User: Which surface of the target does this antibody Fv cover? The target is a DUF3791 domain-containing protein from an unclassified Prevotella.

Target sequence: MIVNKNQLGRTLLQRFVEDTKVDMQVAMRFFYNSDFYASLQEESVNEDLDMLYSQFLHEFECAIATS

Starting binder: VH: QVQLQQSGAELVKPGASVKLSCKASGYTFTNKEMQWVKQRPGQGLEWIGEIFPSEGVTNYNQKFKGKATLTVDTSSSTAYMQLSSLTSEDSAVYYCANMYDEHDYWGQGTTLTVSS VL: DVVMTQTPLSLPVSLGDQASISCRSSQSVQLAPNVHLLHWYLQKPGQSPKLLIYKASNRASGVPDRFSGSGSGTDFTLKISRVEAEDLGVYFCSQSYANPITFGGGTKLEIK

Predicted structure:
């Protein structure tokens, strides 16, 4: 059964906002424009949620470490 | 090549509604948000809102809540903005755009004229 | 709303001059120590706006290195080291830190 990718994405986003306290609209723009989200849309999701979240959070941390 | 092709100029009467379109090509439509911007002569740029096409989730500038409604048709890679209860204040050029970091693509603009 | 105040409103120059445009935000637009969600656009006559600088100091693809952005917190500057005719138009700053996204009022760069 294919997991609902939009619901999975929303779950990851909600966790991200809870953990980082980034403003929701800023978080949404980062999430939906991310390479992580693009990959999530195009691939079969066979998922350890914690692993997916760690991948997304890593992309964010890399983005804010550069200028 | 990313291209945002907007619908043609509109001449409408006060009180009517209009639906403007923005057809995207050259990228995966559901991977980028679509934003809408208003520009009146001498008034600069006003952000109307954004829509995330994969889920249809929207964020609006409070000033445009009730005025603008953003939707998408993912099967045709087209974004829409409906403007309701038109007044002369709504006469402007309207842009659709992808505006995120270096991903910067704007439509050519649609001129809306509201005239009695 | 975050108010973006640009100065000057009009900047007459001769070709080859240096140009400097200021943008001040009514509150911080800083997401992280090295990340300011402050962007610069140029709108040439008859055209759509086009990104020049994103996150205060990063040039967009294809933007010549005579354009540079700097600043932090609430005070930001766009500089053009040698103005060329293709640089004429209206410059806008924008912030994407707070909802709604807001733009400065614009600075018209024009020939003396």
């Amino acid at each position: 059964m294919i997991v609902n990718k939009n619901q999975l994405g929303r779950t990851l986003l909600q966790r991200f906002v809870e953990d980082t306290k980034v403003d929701m609209q800023v978080a949404m723009r980062f999430f939906y424009n991310s390479d992580f989200y693009a990959s999530l849309q195009e691939e079969s999701v066979n998922e350890d949620l914690d692993m997916l979240y760690s991948q997304f959070l890593h992309e964010f941390e890399c983005a804010i470490a550069t200028s | 090549q990313v291209q945002l092709q907007q619908s043609g100029a509109e001449l409408v009467k006060p009180g009517a509604s209009v639906k403007l379109s923005c057809k995207a090509s050259g990228y995966t439509f559901t991977n980028k948000e679509m934003q809408w911007v208003k520009q009146r002569p001498g008034q600069g740029l006003e952000w109307i809102g954004e829509i995330f096409p994969s889920e249809g989730v929207t964020n609006y500038n409070q000033k445009f809540k009730g005025k603008a409604t953003l939707t998408v048709d993912t099967s045709s890679s087209t974004a829409y903005m409906q403007l309701s209860s038109l007044t002369s204040e709504d006469s402007a050029v309207y842009y659709c755009a992808n505006m995120y970091d270096e991903h910067d693509y704007w439509g050519q603009g649609t001129t809306l004229t509201v005239s009695s | 709303d975050v108010v973006m105040t640009q100065t000057p409103l009009s900047l007459p120059v001769s070709l080859g001059d240096q140009a400097s445009i200021s943008c001040r935000s009514s509150q911080s637009v800083q997401l992280a120590p090295n990340v300011h969600l402050l962007h610069w656009y140029l709108q040439k006559p008859g055209q759509s706006p086009k990104l020049l600088i994103y996150k205060a100091s990063n040039r967009a693809s294809g933007v010549p290195d005579r354009f540079s952005g700097s600043g932090s917190g609430t005070d930001f500057t766009l500089k053009i080291s040698r103005v060329e005719a293709e640089d004429l138009g209206v410059y806008f700053c924008s912030q994407s830190y707070a909802n709604p996204i807001t733009f400065g009022g614009g600075t018209k760069l024009e020939i003396k």

Advisor: It covers a mostly helical face around Arg29, Tyr32 and Asn33, extending to Ile64 near the C-terminus. All structures and binding changes here are computed, not measured. H: and L: mark the binder's heavy and light chains, each numbered sequentially, and target residues have no prefix.

User: Take H:Tyr100 to Ser with L:Ile101 to Phe. Stronger binder, weaker binder or no change?

Advisor: A much weaker binder is predicted. In the starting design, our current lead, H:Tyr100 lies against Arg29, Phe30 and Asn33, and L:Ile101 against Arg29. Serine may leave a gap and phenylalanine may crowd Arg29, but the mutant has no reliable pose to confirm either.

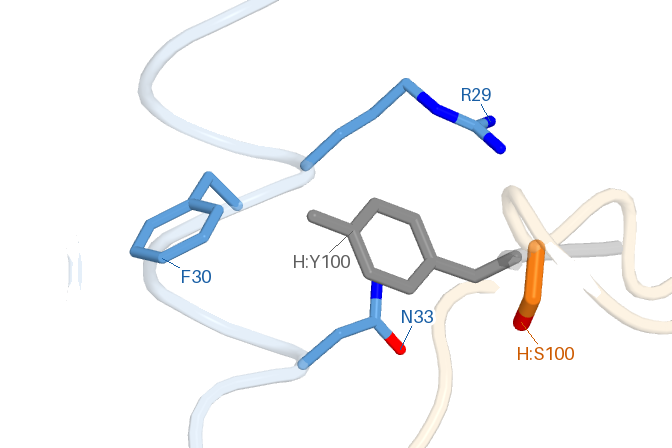
H:Tyr100 to Ser beside Arg29, Phe30 and Asn33, with the old side chain gray, the new one orange and target residues blue. In every panel, a dashed line is a polar contact in that particular model; the text counts only contacts that most of the models share.

User: Would L:Leu37 to Tyr, L:Asn99 to Thr and L:Ile101 to Phe give a firmer hold?

Advisor: No, the predicted hold is less firm. The original residues graze Val26, meet Gln25 and meet Arg29, respectively. The mutant's placement is uncertain, though L:Phe101 is common to both weakened mutants, which makes it suspect.

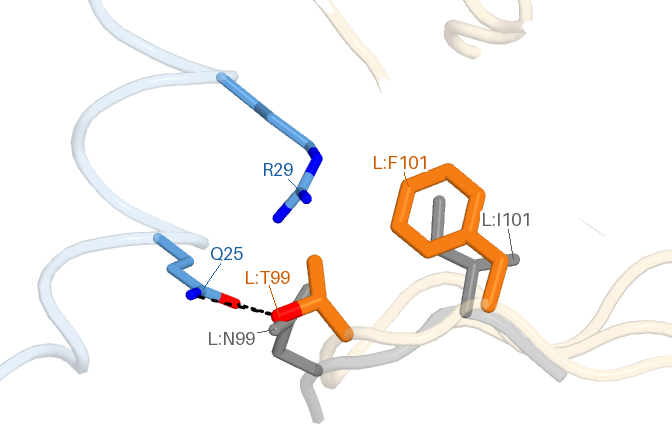
L:Asn99 to Thr and L:Ile101 to Phe near Gln25 and Arg29.

User: How do H:Ser54 to Tyr and H:Glu55 to Thr affect affinity?

Advisor: Predicted affinity decreases. H:Ser54 hydrogen-bonds to Asn6 and Tyr37, while H:Glu55 bonds to Tyr32 and forms a salt bridge with Arg10. The substitutions may disrupt this polar network, although no dependable pose emerges.

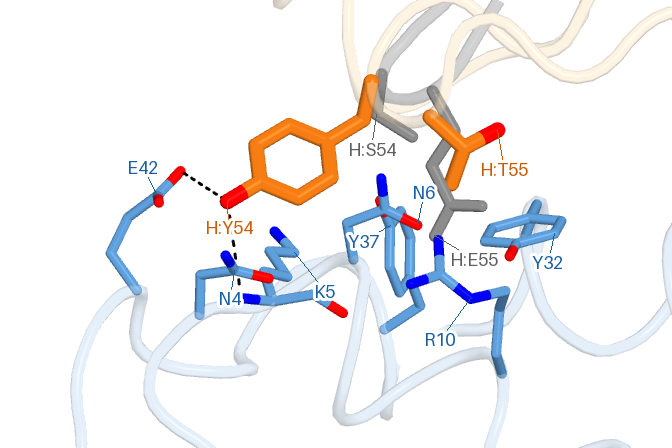
H:Ser54 to Tyr and H:Glu55 to Thr near Asn6, Arg10, Tyr32 and Tyr37.

User: With H:Thr28 to Val, H:Lys32 to Leu and L:Leu31 to Ser, is the binder less sticky?

Advisor: Yes, far less sticky in the prediction, and its position is unclear. The heavy-chain residues only brush Glu42 and Asn33, whereas L:Leu31 rests on Val26. Losing that hydrophobic contact is one possible cause.

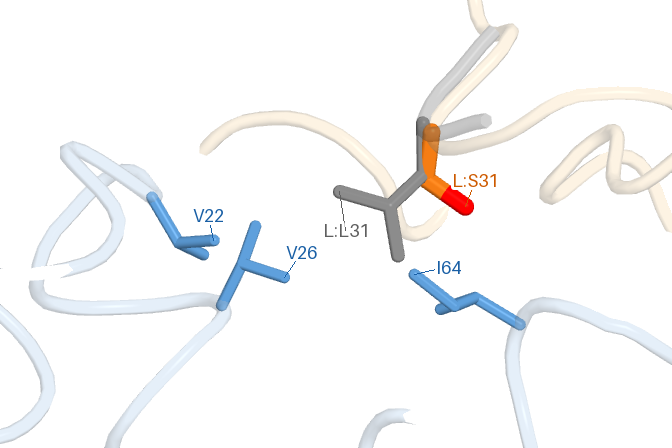
L:Leu31 to Ser near Val22, Val26 and Ile64, with the mutant overlaid on the earlier design's pose.

User: Is H:Glu55 to Tyr with L:Ala32 to Val stronger, weaker or unchanged?

Advisor: Much weaker, by prediction. Tyrosine cannot keep the salt bridge to Arg10, and valine adds bulk where L:Ala32 meets Ile64. Without a trustworthy pose, the cause stays open.

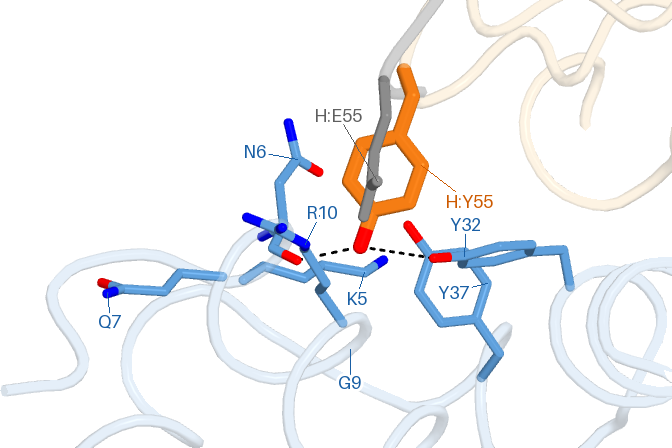
H:Glu55 to Tyr near Asn6, Arg10 and Tyr32.

User: Would H:Glu33 to Ser with L:Leu31 to Phe hold more firmly?

Advisor: Yes, a firmer hold is predicted, and this becomes the current lead. Beyond leucine's contact with Val26, L:Phe31 reaches Val22, Phe60 and Ile64, a hydrophobic patch well suited to an aromatic ring. H:Ser33 bonds to Asn33 through its backbone, replacing glutamate's hydrogen bond, and H:Lys32 gains a bond to the Asn33 backbone. Either substitution could contribute.

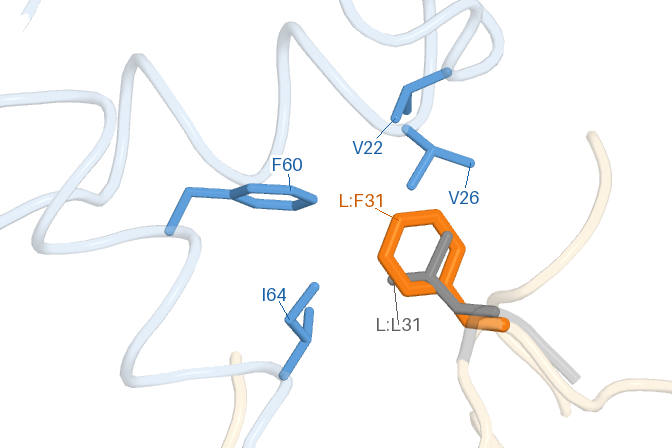
L:Leu31 to Phe among Val22, Val26, Phe60 and Ile64.

User: What does H:Glu55 to Pro do to affinity?

Advisor: Predicted affinity increases, so proline carries forward. It keeps contact with Tyr32 but gives up Asn6 and the Arg10 salt bridge, while H:Ser54 gains a hydrogen bond to Gln41. The salt bridge thus appears dispensable, and proline may stiffen CDR-H2 in a useful shape.

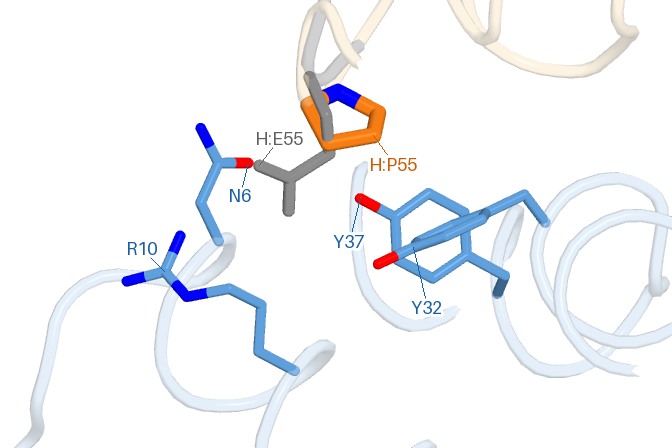
H:Glu55 to Pro near Asn6, Arg10, Tyr32 and Tyr37.

User: Do L:Asn34 to Ser and L:Tyr97 to Gln make it less sticky?

Advisor: No, it is predicted to be stickier, and both join the current lead. L:Ser34 trades asparagine's contact with Ser67 for a hydrogen bond to the Ile64 backbone, while L:Gln97, like the tyrosine, merely skims Val26. H:Thr30 and H:Ser33 also gain bonds to Gln41 and Asn33, so the benefit may be spread across the interface.

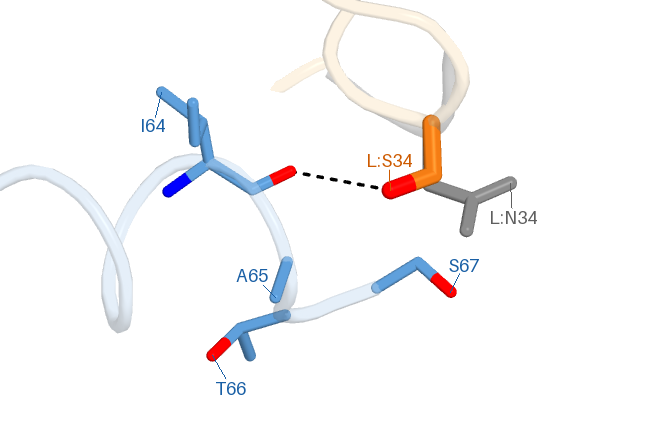
L:Asn34 to Ser beside Ile64 and Ser67.

User: How would you classify H:Thr30 to Trp with L:Phe31 to Ser?

Advisor: As a far weaker predicted binder. H:Trp30 leans on Glu42 instead of bonding to Gln41, and L:Ser31 has no lasting contact where the ring met Val22, Phe60 and Ile64. Serine is probably too small and polar for that patch, though tryptophan may also hurt.

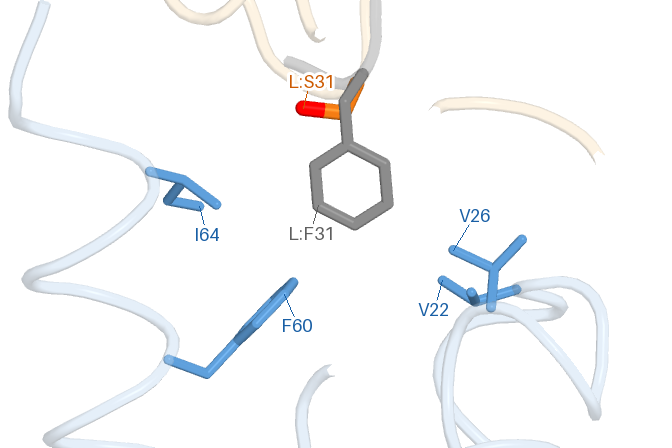
L:Phe31 to Ser near Val22, Val26, Phe60 and Ile64.

User: Would H:Phe52 to Tyr with H:Tyr100 to Arg tighten the hold?

Advisor: No, the modelled hold is much looser. H:Tyr52 stays against Met28, Arg29 and Tyr32 and adds a bond to the Arg29 backbone. H:Arg100, however, loses tyrosine's contacts with Arg29, Phe30 and Asn33. A positive charge near Arg29 seems the likelier problem.

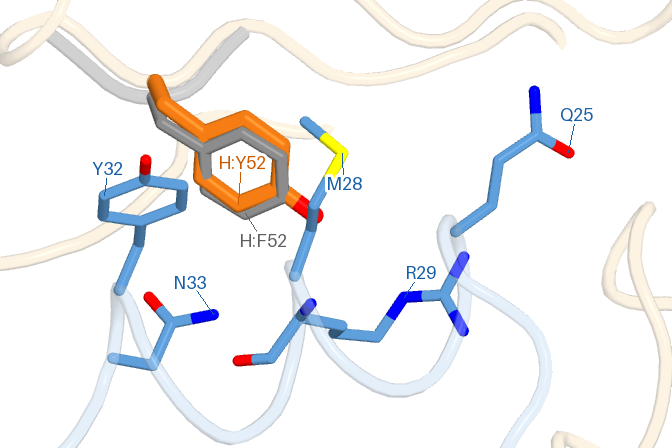
H:Phe52 to Tyr beside Met28, Arg29 and Tyr32.

User: Evaluate the effect of H:Ser33 to Tyr on affinity.

Advisor: Predicted affinity falls sharply. The ring reaches Arg29 and the backbone bond to Asn33 survives, but serine's side-chain bond is gone. H:Thr30 and H:Lys32 also lose bonds to Gln41 and Asn33, and H:Phe52 leaves Met28. The extra bulk probably displaces its neighbors.

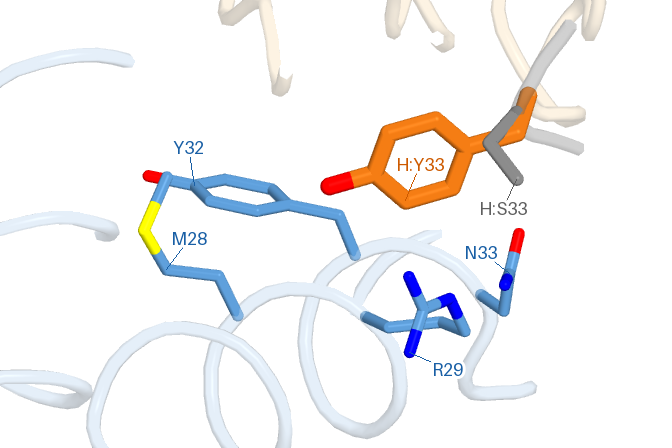
H:Ser33 to Tyr near Met28, Arg29, Tyr32 and Asn33.

User: With H:Asn31 to Tyr, H:Tyr100 to Leu and L:Asn99 to Phe, does stickiness drop?

Advisor: No, predicted stickiness rises, making this the current lead. H:Tyr31 extends asparagine's contact with Ala38 to Gln41 and Glu42, hydrogen-bonding to the latter. H:Leu100 retains only Asn33, while L:Phe31 now touches Phe30. L:Phe99 stays against Gln25 but loses asparagine's bonds to Gln25 and Arg29. The wider reach of H:Tyr31 may explain the gain, but its effect is not isolated.

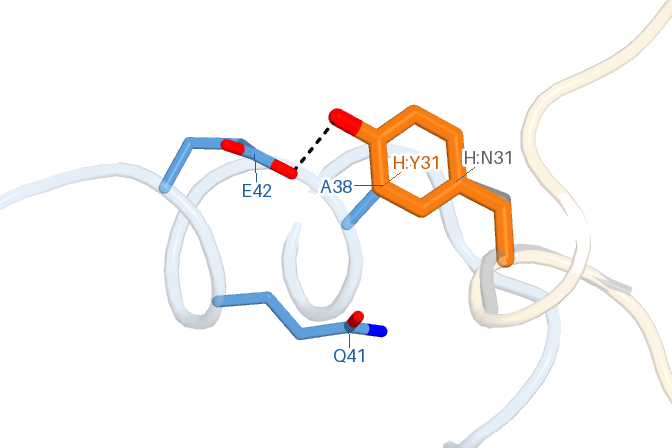
H:Asn31 to Tyr beside Ala38, Gln41 and Glu42.

User: Are H:Tyr31 to Asn, H:Ser54 to Thr and H:Pro55 to Leu together stronger, weaker or the same?

Advisor: Much weaker in the prediction. H:Asn31 loses the Glu42 bond and only grazes the target, H:Thr54 eases off Gln41, and H:Leu55 keeps Tyr32 but swaps Tyr37 for Asn6. H:Thr30 also loses its bonds to Gln41, suggesting this whole edge loosens.

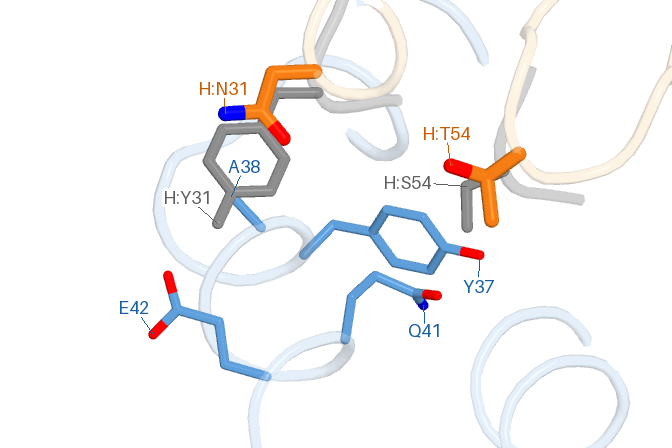
H:Tyr31 to Asn and H:Ser54 to Thr near Tyr37, Ala38, Gln41 and Glu42.

User: Would H:Lys32 to Val with L:Phe99 to Trp grip more firmly?

Advisor: No, a far weaker grip is expected, with no reliable pose. Valine's side chain cannot make lysine's bond to the Asn33 backbone, and tryptophan may be too large where phenylalanine meets Gln25.

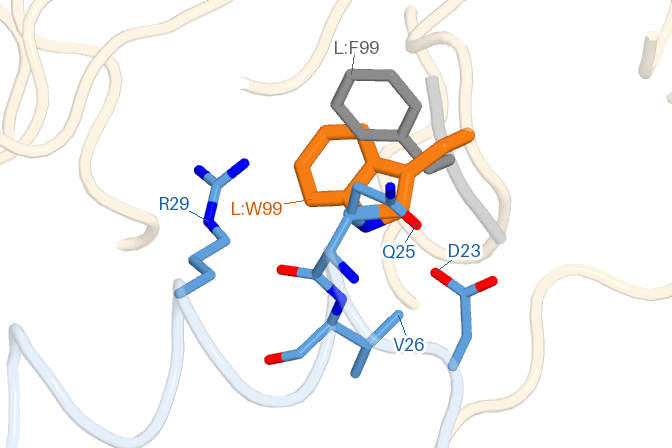
L:Phe99 to Trp near Gln25, Val26 and Arg29.

User: What happens to affinity with H:Phe52 to Ala and H:Asn59 to Ser?

Advisor: Predicted affinity decreases. H:Ala52 keeps Tyr32 but loses Met28 and Arg29. H:Ser59 hydrogen-bonds to Gln25 but gives up asparagine's packing there and on Met28. The smaller side chains probably leave this helix poorly covered.

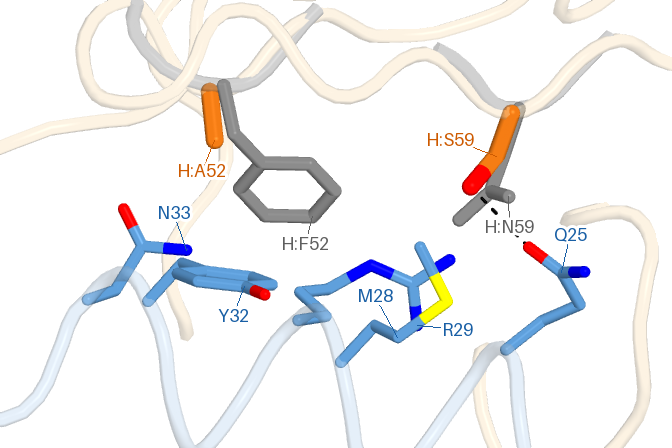
H:Phe52 to Ala and H:Asn59 to Ser near Gln25, Met28, Arg29 and Tyr32.

User: Which design is best overall, and what does this target want?

Advisor: The best carries H:Tyr31, H:Ser33, H:Pro55, H:Leu100, L:Phe31, L:Ser34, L:Gln97 and L:Phe99. It is predicted to bind far better than the start, with a confidently modelled interface.

Final binder: VH: QVQLQQSGAELVKPGASVKLSCKASGYTFTYKSMQWVKQRPGQGLEWIGEIFPSPGVTNYNQKFKGKATLTVDTSSSTAYMQLSSLTSEDSAVYYCANMLDEHDYWGQGTTLTVSS VL: DVVMTQTPLSLPVSLGDQASISCRSSQSVQFAPSVHLLHWYLQKPGQSPKLLIYKASNRASGVPDRFSGSGSGTDFTLKISRVEAEDLGVYFCSQSQAFPITFGGGTKLEIK

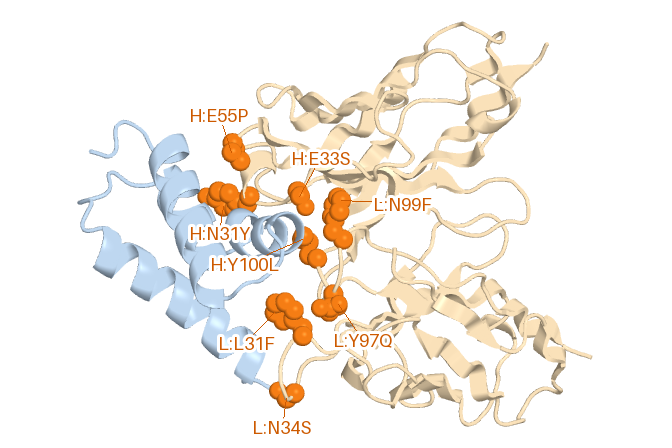
The final complex, with the target pale blue, the binder pale orange and side chains that differ from the start as orange spheres.

The predictions favor aromatic rings at L:31 on the Val22, Phe30, Phe60 and Ile64 patch, at H:52 across Met28, Arg29 and Tyr32, and at H:31 beside Gln41 and Glu42. They favor a small polar H:Ser33 next to H:Lys32, both bonding to Asn33, and proline at H:55 against Tyr32 and Tyr37. The best design also keeps H:Glu50 paired with Arg29, H:Thr30 bonded to Gln41, L:Ser34 bonded to the Ile64 backbone, and uncharged, fairly large side chains at H:100 and L:99.

The clearest thing to avoid is tyrosine's bulk at H:33. Serine at L:31, serine or arginine at H:100, alanine at H:52, aliphatic replacements for H:Lys32 and phenylalanine at L:101 also look unfavorable, though each appears only alongside other substitutions.